The target was the FAD assembly factor SdhE from Rhodospirillales.

Target sequence: MAESLDIRRKRLKLLSHQRGMLETSLLLRAFAERFLPDLNADGLDRYEAVVDALDNDLMDWIVGKTPPPAHIDPGIIEIIKNIRNET

Starting nanobody, numbered sequentially along the chain: QVQLVESGGGLVQAGGSLRLSCAASGFTGPPLYTAWYRQAPGKEREWVAAIDVRTGTTKYADSVKGRFTISRDNAKNTVYLQMNSLKPEDTAVYYCYVLSPGVYWGQGTQVTVSA

In silico complex, binder last:
Amino acid sequence: MAESLDIRRKRLKLLSHQRGMLETSLLLRAFAERFLPDLNADGLDRYEAVVDALDNDLMDWIVGKTPPPAHIDPGIIEIIKNIRNET
Amino acid sequence: QVQLVESGGGLVQAGGSLRLSCAASGFTGPPLYTAWYRQAPGKEREWVAAIDVRTGTTKYADSVKGRFTISRDNAKNTVYLQMNSLKPEDTAVYYCYVLSPGVYWGQGTQVTVSA
Repeated sequence: MAESLDIRRKRLKLLSHQRGMLETSLLLRAFAERFLPDLNADGLDRYEAVVDALDNDLMDWIVGKTPPPAHIDPGIIEIIKNIRNET
Repeated sequence: QVQLVESGGGLVQAGGSLRLSCAASGFTGPPLYTAWYRQAPGKEREWVAAIDVRTGTTKYADSVKGRFTISRDNAKNTVYLQMNSLKPEDTAVYYCYVLSPGVYWGQGTQVTVSA
């Protein structure tokens, strides 16, 4: 039985806020508020991979120290970089 | 089924202009975010420009600011990249990227800028 998309969006939104690092929490929260309501299962799969990343790895991708690995959509990382540059 | 079709690539002399198009079809809702990426031979794919479809906000990589303009025709579900003052270093395959409802990448269109 698959988790409903509505329940999944709520879970990912909570996980986006509940990070040990303040900056990743703020960035993922902004992404989640902007995009999660309209993502389908594929979009949510791609975002969940980012949510599952360790904060240090995520920041390394965002600052450009390392490229994201193949299982991380580089488009989502670039959106997060752009959010960071807005703030 | 969702399709992204890039067009408008080609060969152009330095200083010239090209307009790339990314036509989207099969979406059940409006795209939320559209971007252009490029990949030169032997290099990583790099972001070029983006538009947040809902706000109209545009962003550009530093290397293309002032030369490239991203825009959208909502009626045609088409995003454009107007590329002016082209340089040989702009030579690459240009890819369209869309987020919403899922993640979609186009097949790419070649842009070649000769000296």

All structures and binding effects here were computed, and only experiments could confirm them.

G102S, in CDR3, increased predicted affinity over the starting design. The glycine had only grazed the target's N40, D42 and G43, whereas serine lay against D42 and hydrogen-bonded to both D42 and the G43 backbone. The binder's V103 lost its backbone bond to D42, but a small hydroxyl beside this carboxylate apparently more than compensated. This candidate became the current lead.

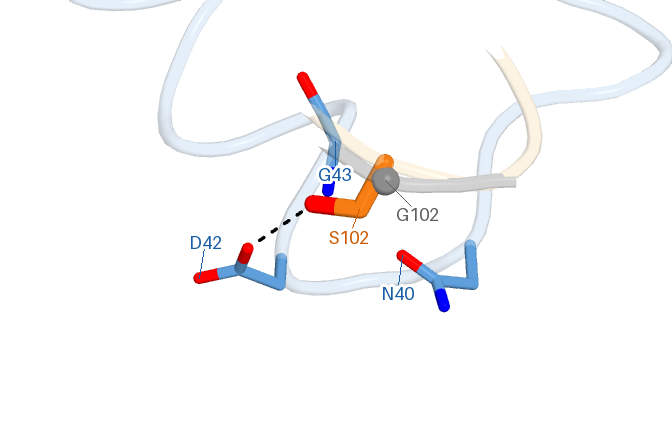
G102S near target N40, D42 and G43, with the old side chain gray, the new one orange and target residues blue. Each close-up shows one of several predicted models, with close polar atoms joined by dashes; the description keeps to bonds found in a majority of the models.

D52Y/P101A outperformed the current lead in silico and replaced it. In CDR2, D52 had made no lasting contact, while tyrosine reached far enough to hydrogen-bond to the target's N82. In CDR3, alanine kept proline's contact and backbone hydrogen bond with target N40. The binder's Y33 lost contact with target F35, and its L99 with F31 and L39. The tyrosine offered a plausible explanation for the gain, but neither substitution was tested alone.

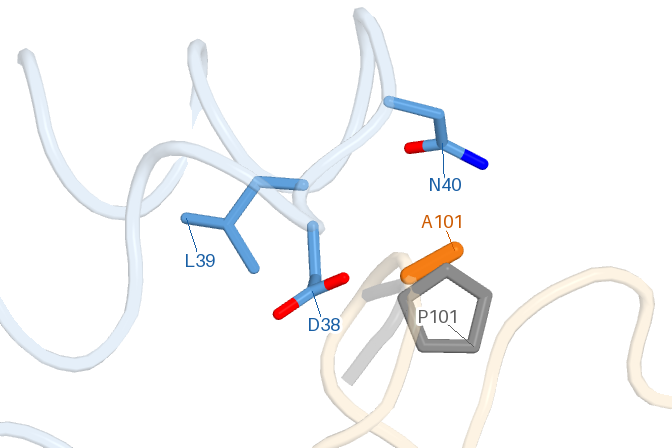
P101A beside target D38, L39 and N40.

V103S was predicted to diminish binding. This CDR3 valine had rested against the target's R46, D73 and I76. Serine hydrogen-bonded to R46 and D73 but left I76, while the binder's L99 lost target F35 and its W105 lost a bond to D73. Despite new contacts from binder Y52 and S102, polar bonds seemed a poor exchange for nonpolar packing, perhaps because water already satisfies these charged groups.

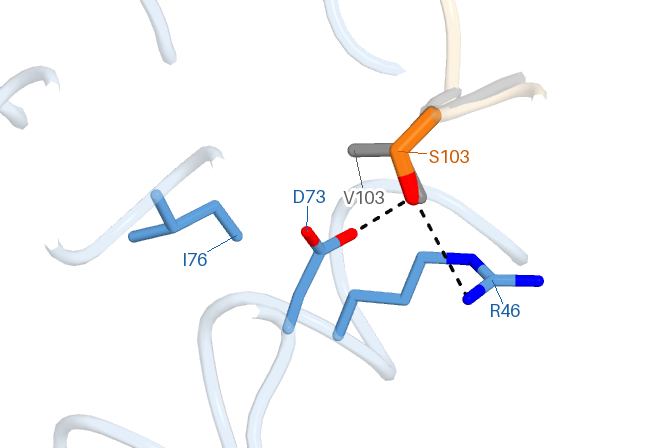
V103S with target R46, D73 and I76.

With V103I/Y104T, predicted affinity decreased. Isoleucine touched the same target residues as valine, and threonine gave up the tyrosine's faint contact with target N40. The binder's S102 also lost its bond to the G43 backbone. Either substitution might have nudged CDR3 out of place.

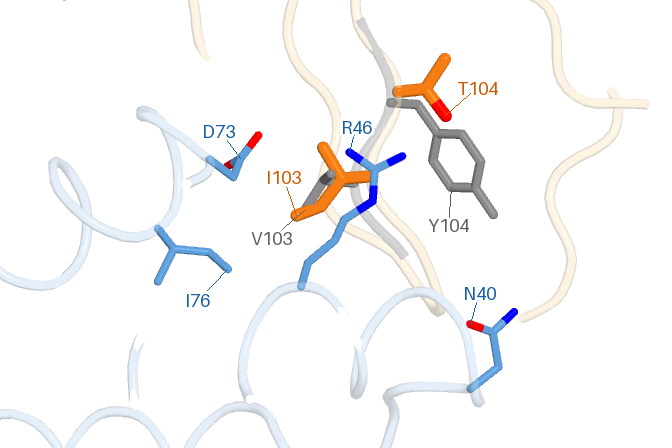
V103I/Y104T with target N40, R46, D73 and I76.

L32I, in CDR1, was expected to be a much weaker binder. Both isomers lay against the target's F35 and D38, and the only loss was the bond from binder S102 to target G43. The contacts hardly explained so large a drop, though isoleucine's branching close to the backbone may have fitted poorly.

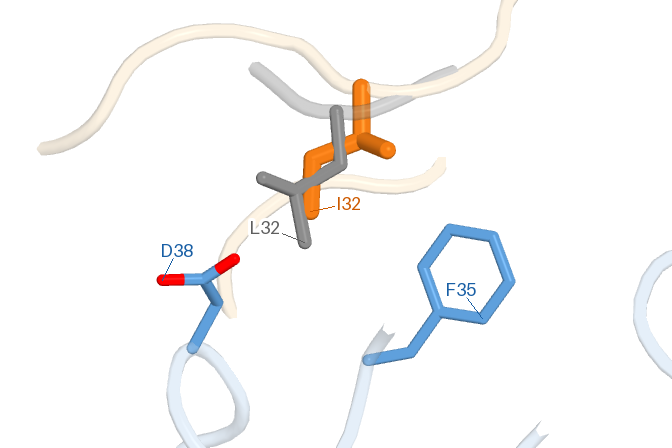
L32I against target F35 and D38.

R54M/Y97F underperformed badly in silico. Methionine in CDR2 lost arginine's salt bridge to the target's D38 and found no other partner. Phenylalanine in CDR3, lacking the hydroxyl, lost tyrosine's hydrogen bond and contact with target D73, and lay against G75 and I79. Binder Y33 took over from Y52 in bonding to target N82. Two acidic target residues had thus lost polar partners, and the cost could not be divided between the substitutions.

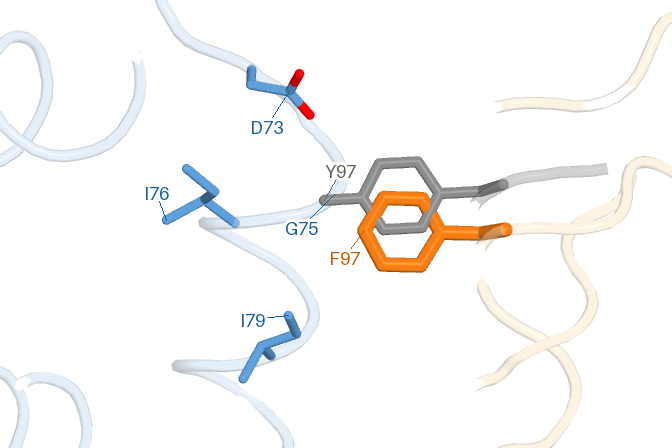
Y97F among target D73, G75, I76 and I79.

Predicted affinity fell with Y33N in CDR1. Asparagine still touched the target's I79, and binder L99 joined it there, while binder Y97 lost its packing against D73. A small amide probably covered the hydrophobic I79 less well than an aromatic ring did.

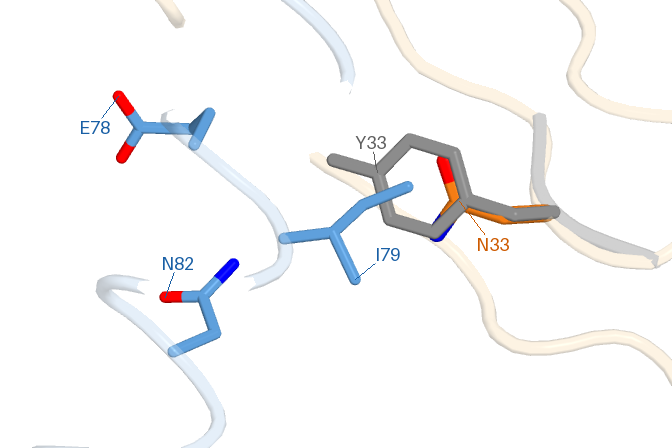
Y33N near target E78, I79 and N82.

S102A/V103K was predicted to diminish binding sharply. The complex could not be modelled reliably, so the new contacts were unknown. Alanine removed the hydroxyl that had served target D42 and G43, and lysine brought a positive charge to a position beside target R46. Either could have contributed.

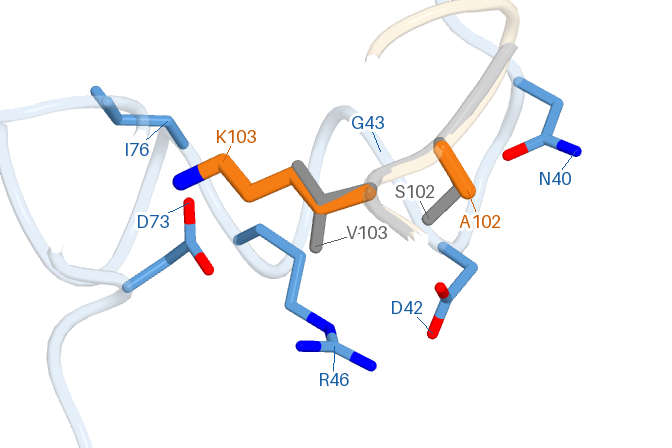
S102A/V103K, overlaid on the earlier design's pose, with target N40, D42, G43, R46, D73 and I76.

L99I/S102Y also fell far below the current lead in silico, without a dependable binding geometry. In CDR3, leucine had contacted the target's F35, and serine had sat close to D42 and G43. A large ring might have crowded the serine's site, but the reshaped side chain at 99 could also have mattered.

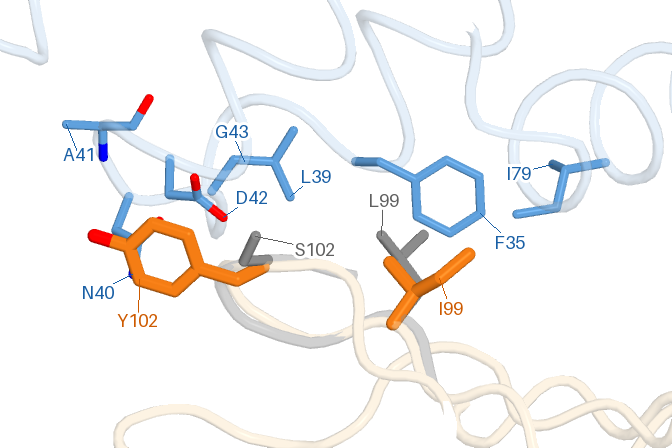
L99I/S102Y, overlaid on the earlier design's pose, with target F35, L39, N40, A41, D42, G43 and I79.

For L32W, predicted affinity decreased steeply. Tryptophan kept leucine's contacts with the target's F35 and D38 and even added a hydrogen bond to D38, while binder L99 regained F31. However, binder V103 lost target I76, and W105 lost its bond to D73. The bulky ring may have shifted the nanobody, trading a local gain for distant losses.

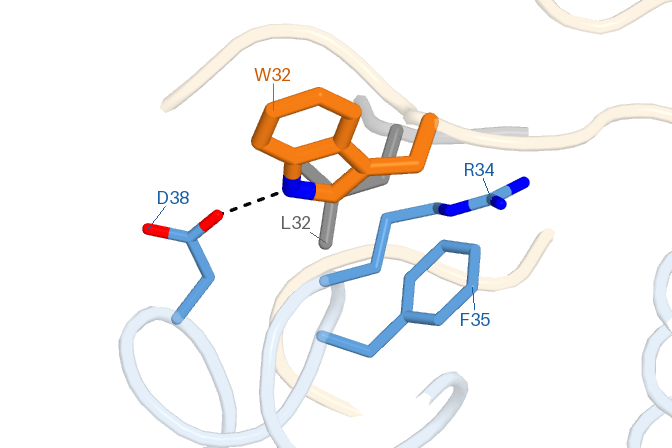
L32W beside target R34, F35 and D38.

A101V left predicted affinity essentially unchanged, and alanine was retained. Valine made the same contact and backbone-to-backbone hydrogen bond with the target's N40. Because that bond needs no side chain, the position could plausibly accept proline, alanine or valine.

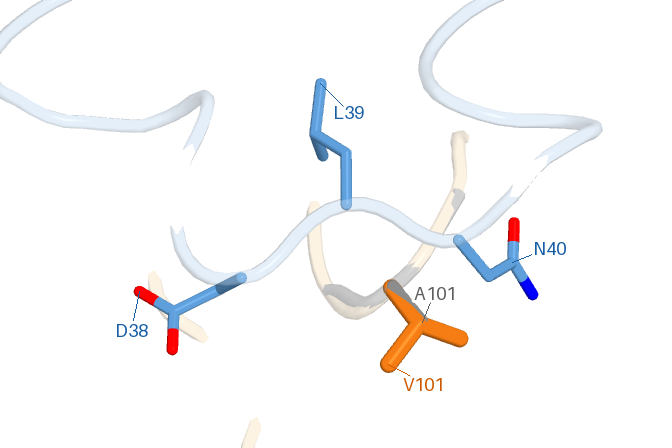
A101V beside target D38, L39 and N40.

S100Y/A101Y was expected to be a weaker binder. Tyrosine at 100 only brushed the target's D38 and L39, as serine had, and tyrosine at 101 preserved the interactions with N40. The two rings added CDR3 bulk without finding new partners, but the contacts did not explain the decline.

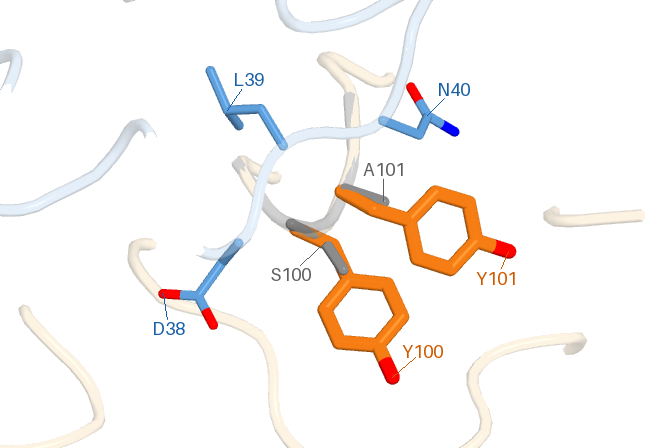
S100Y/A101Y with target D38, L39 and N40.

Y97G decreased predicted affinity substantially. Removing the side chain erased the hydrogen bond to the target's D73 and the packing against D73 and G75. The contacts rearranged widely: binder W47 lost target E78 as Y37 gained it, and Y33 replaced Y52 at target N82. This single substitution suggested that the tyrosine helped seat the whole interface.

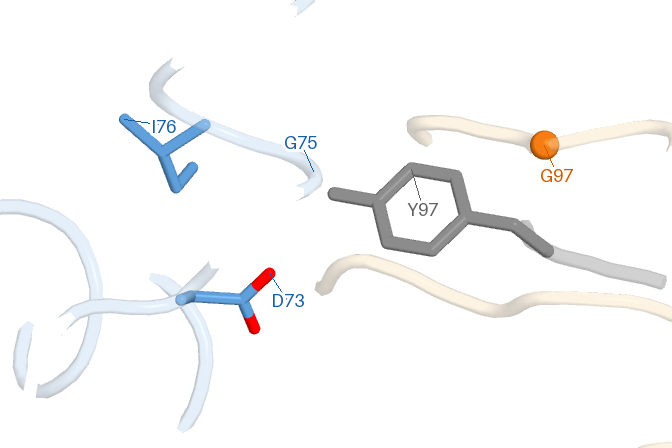
Y97G near target D73, G75 and I76.

Y33K/S102D underperformed by a wide margin in silico and yielded no trustworthy model of the complex. Lysine replaced the ring that had covered target I79, and aspartate put a negative charge where serine had bonded to target D42. Lost packing and charge repulsion were both plausible causes.

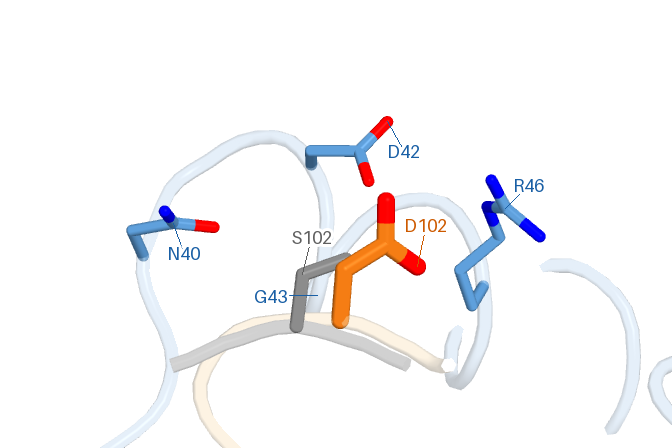
S102D, overlaid on the earlier design's pose, with target N40, D42, G43 and R46.

Y52R was predicted to diminish binding. Arginine gave up the hydrogen bond to the target's N82 and settled against target R34, bringing like charges together. Although binder Y33 picked up N82, Y97 lost packing against target D73 and S102 lost its bond to G43. Repulsion from R34 probably contributed to the decline.

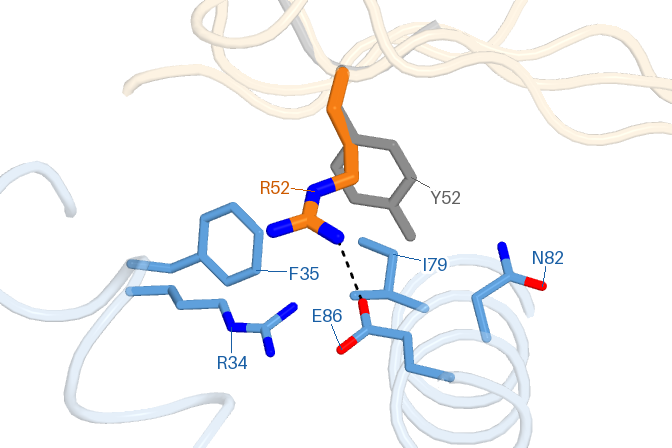
Y52R among target R34, F35, I79, N82 and E86.

S102F produced a large drop in predicted affinity, and its binding geometry remained uncertain. Phenylalanine could not reproduce serine's side-chain hydrogen bonding at target D42 and G43. Since glycine had been tolerated without a hydroxyl, the ring's bulk was probably part of the problem.

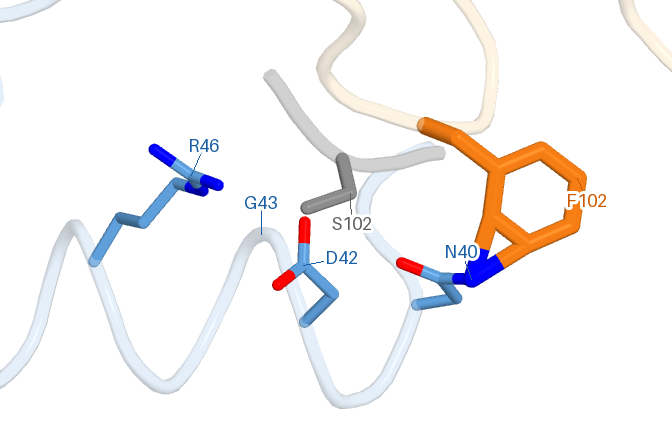
S102F near target N40, D42, G43 and R46.

L32F was expected to bind far more weakly than the current lead. The ring kept leucine's contacts with the target's F35 and D38, but the binder lost the R54 salt bridge to D38, the S102 bond to G43 and the W105 bond to D73. Together with isoleucine and tryptophan, this suggested that position 32 needed leucine's particular shape, beyond simple hydrophobicity.

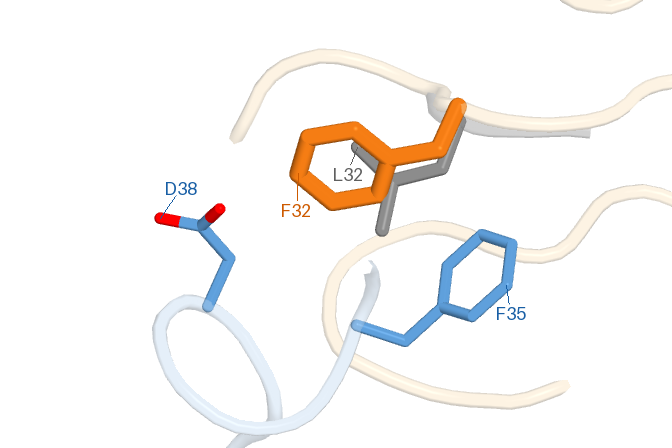
L32F against target F35 and D38.

K59Y, in CDR2, was predicted to boost binding and became the current lead. Lysine had formed a salt bridge with the target's E86, whereas tyrosine hydrogen-bonded to E86 and lay against both E86 and N82. Binder Y33 took over the N82 bond from Y52 and L99 gained target I79, although Y97 lost packing against D73 and S102 its bond to G43. A ring that both covered the helix and kept a polar link apparently outweighed a flexible charge pair.

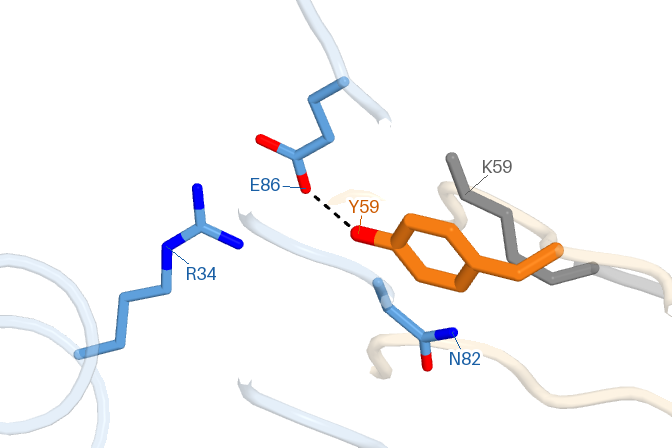
K59Y with target R34, N82 and E86.

The best design overall carried D52Y/K59Y/P101A/G102S. It had a confidently modelled interface and far outperformed the starting nanobody in silico.

Final sequence: QVQLVESGGGLVQAGGSLRLSCAASGFTGPPLYTAWYRQAPGKEREWVAAIYVRTGTTYYADSVKGRFTISRDNAKNTVYLQMNSLKPEDTAVYYCYVLSASVYWGQGTQVTVSA

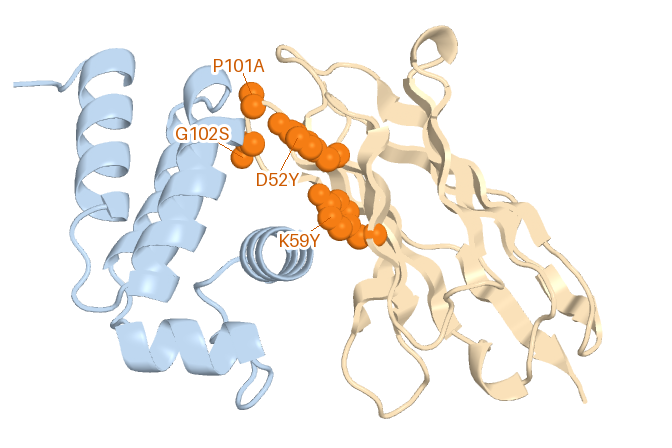
The final complex, with the target pale blue, the binder pale orange and side chains that differ from the start as orange spheres.

For this target, the predictions favored leucine at binder position 32 against target F35 and D38, with L99 bridging target F35 and I79. They favored tyrosines along the target helix running from G75 to E86: binder Y97 at G75, Y33 at I79 and N82, and Y59 at N82 and E86, alongside framework W47 at E78. Binder Y52 ended up against target R34 and F35, where a neutral ring was preferred to arginine.

In CDR3, the predictions favored a modest side chain at 101 with its backbone bonded to target N40, serine at 102 bonding to target D42 and R46, and valine at 103 against target R46 and D73. They disfavored reshaping or enlarging L32, shrinking Y33 or Y97, making 103 polar, placing bulk at 102 and bringing positive charge near target R34. An added hydrogen bond did not by itself raise predicted affinity, so each new contact was best weighed against what the rest of the interface gave up.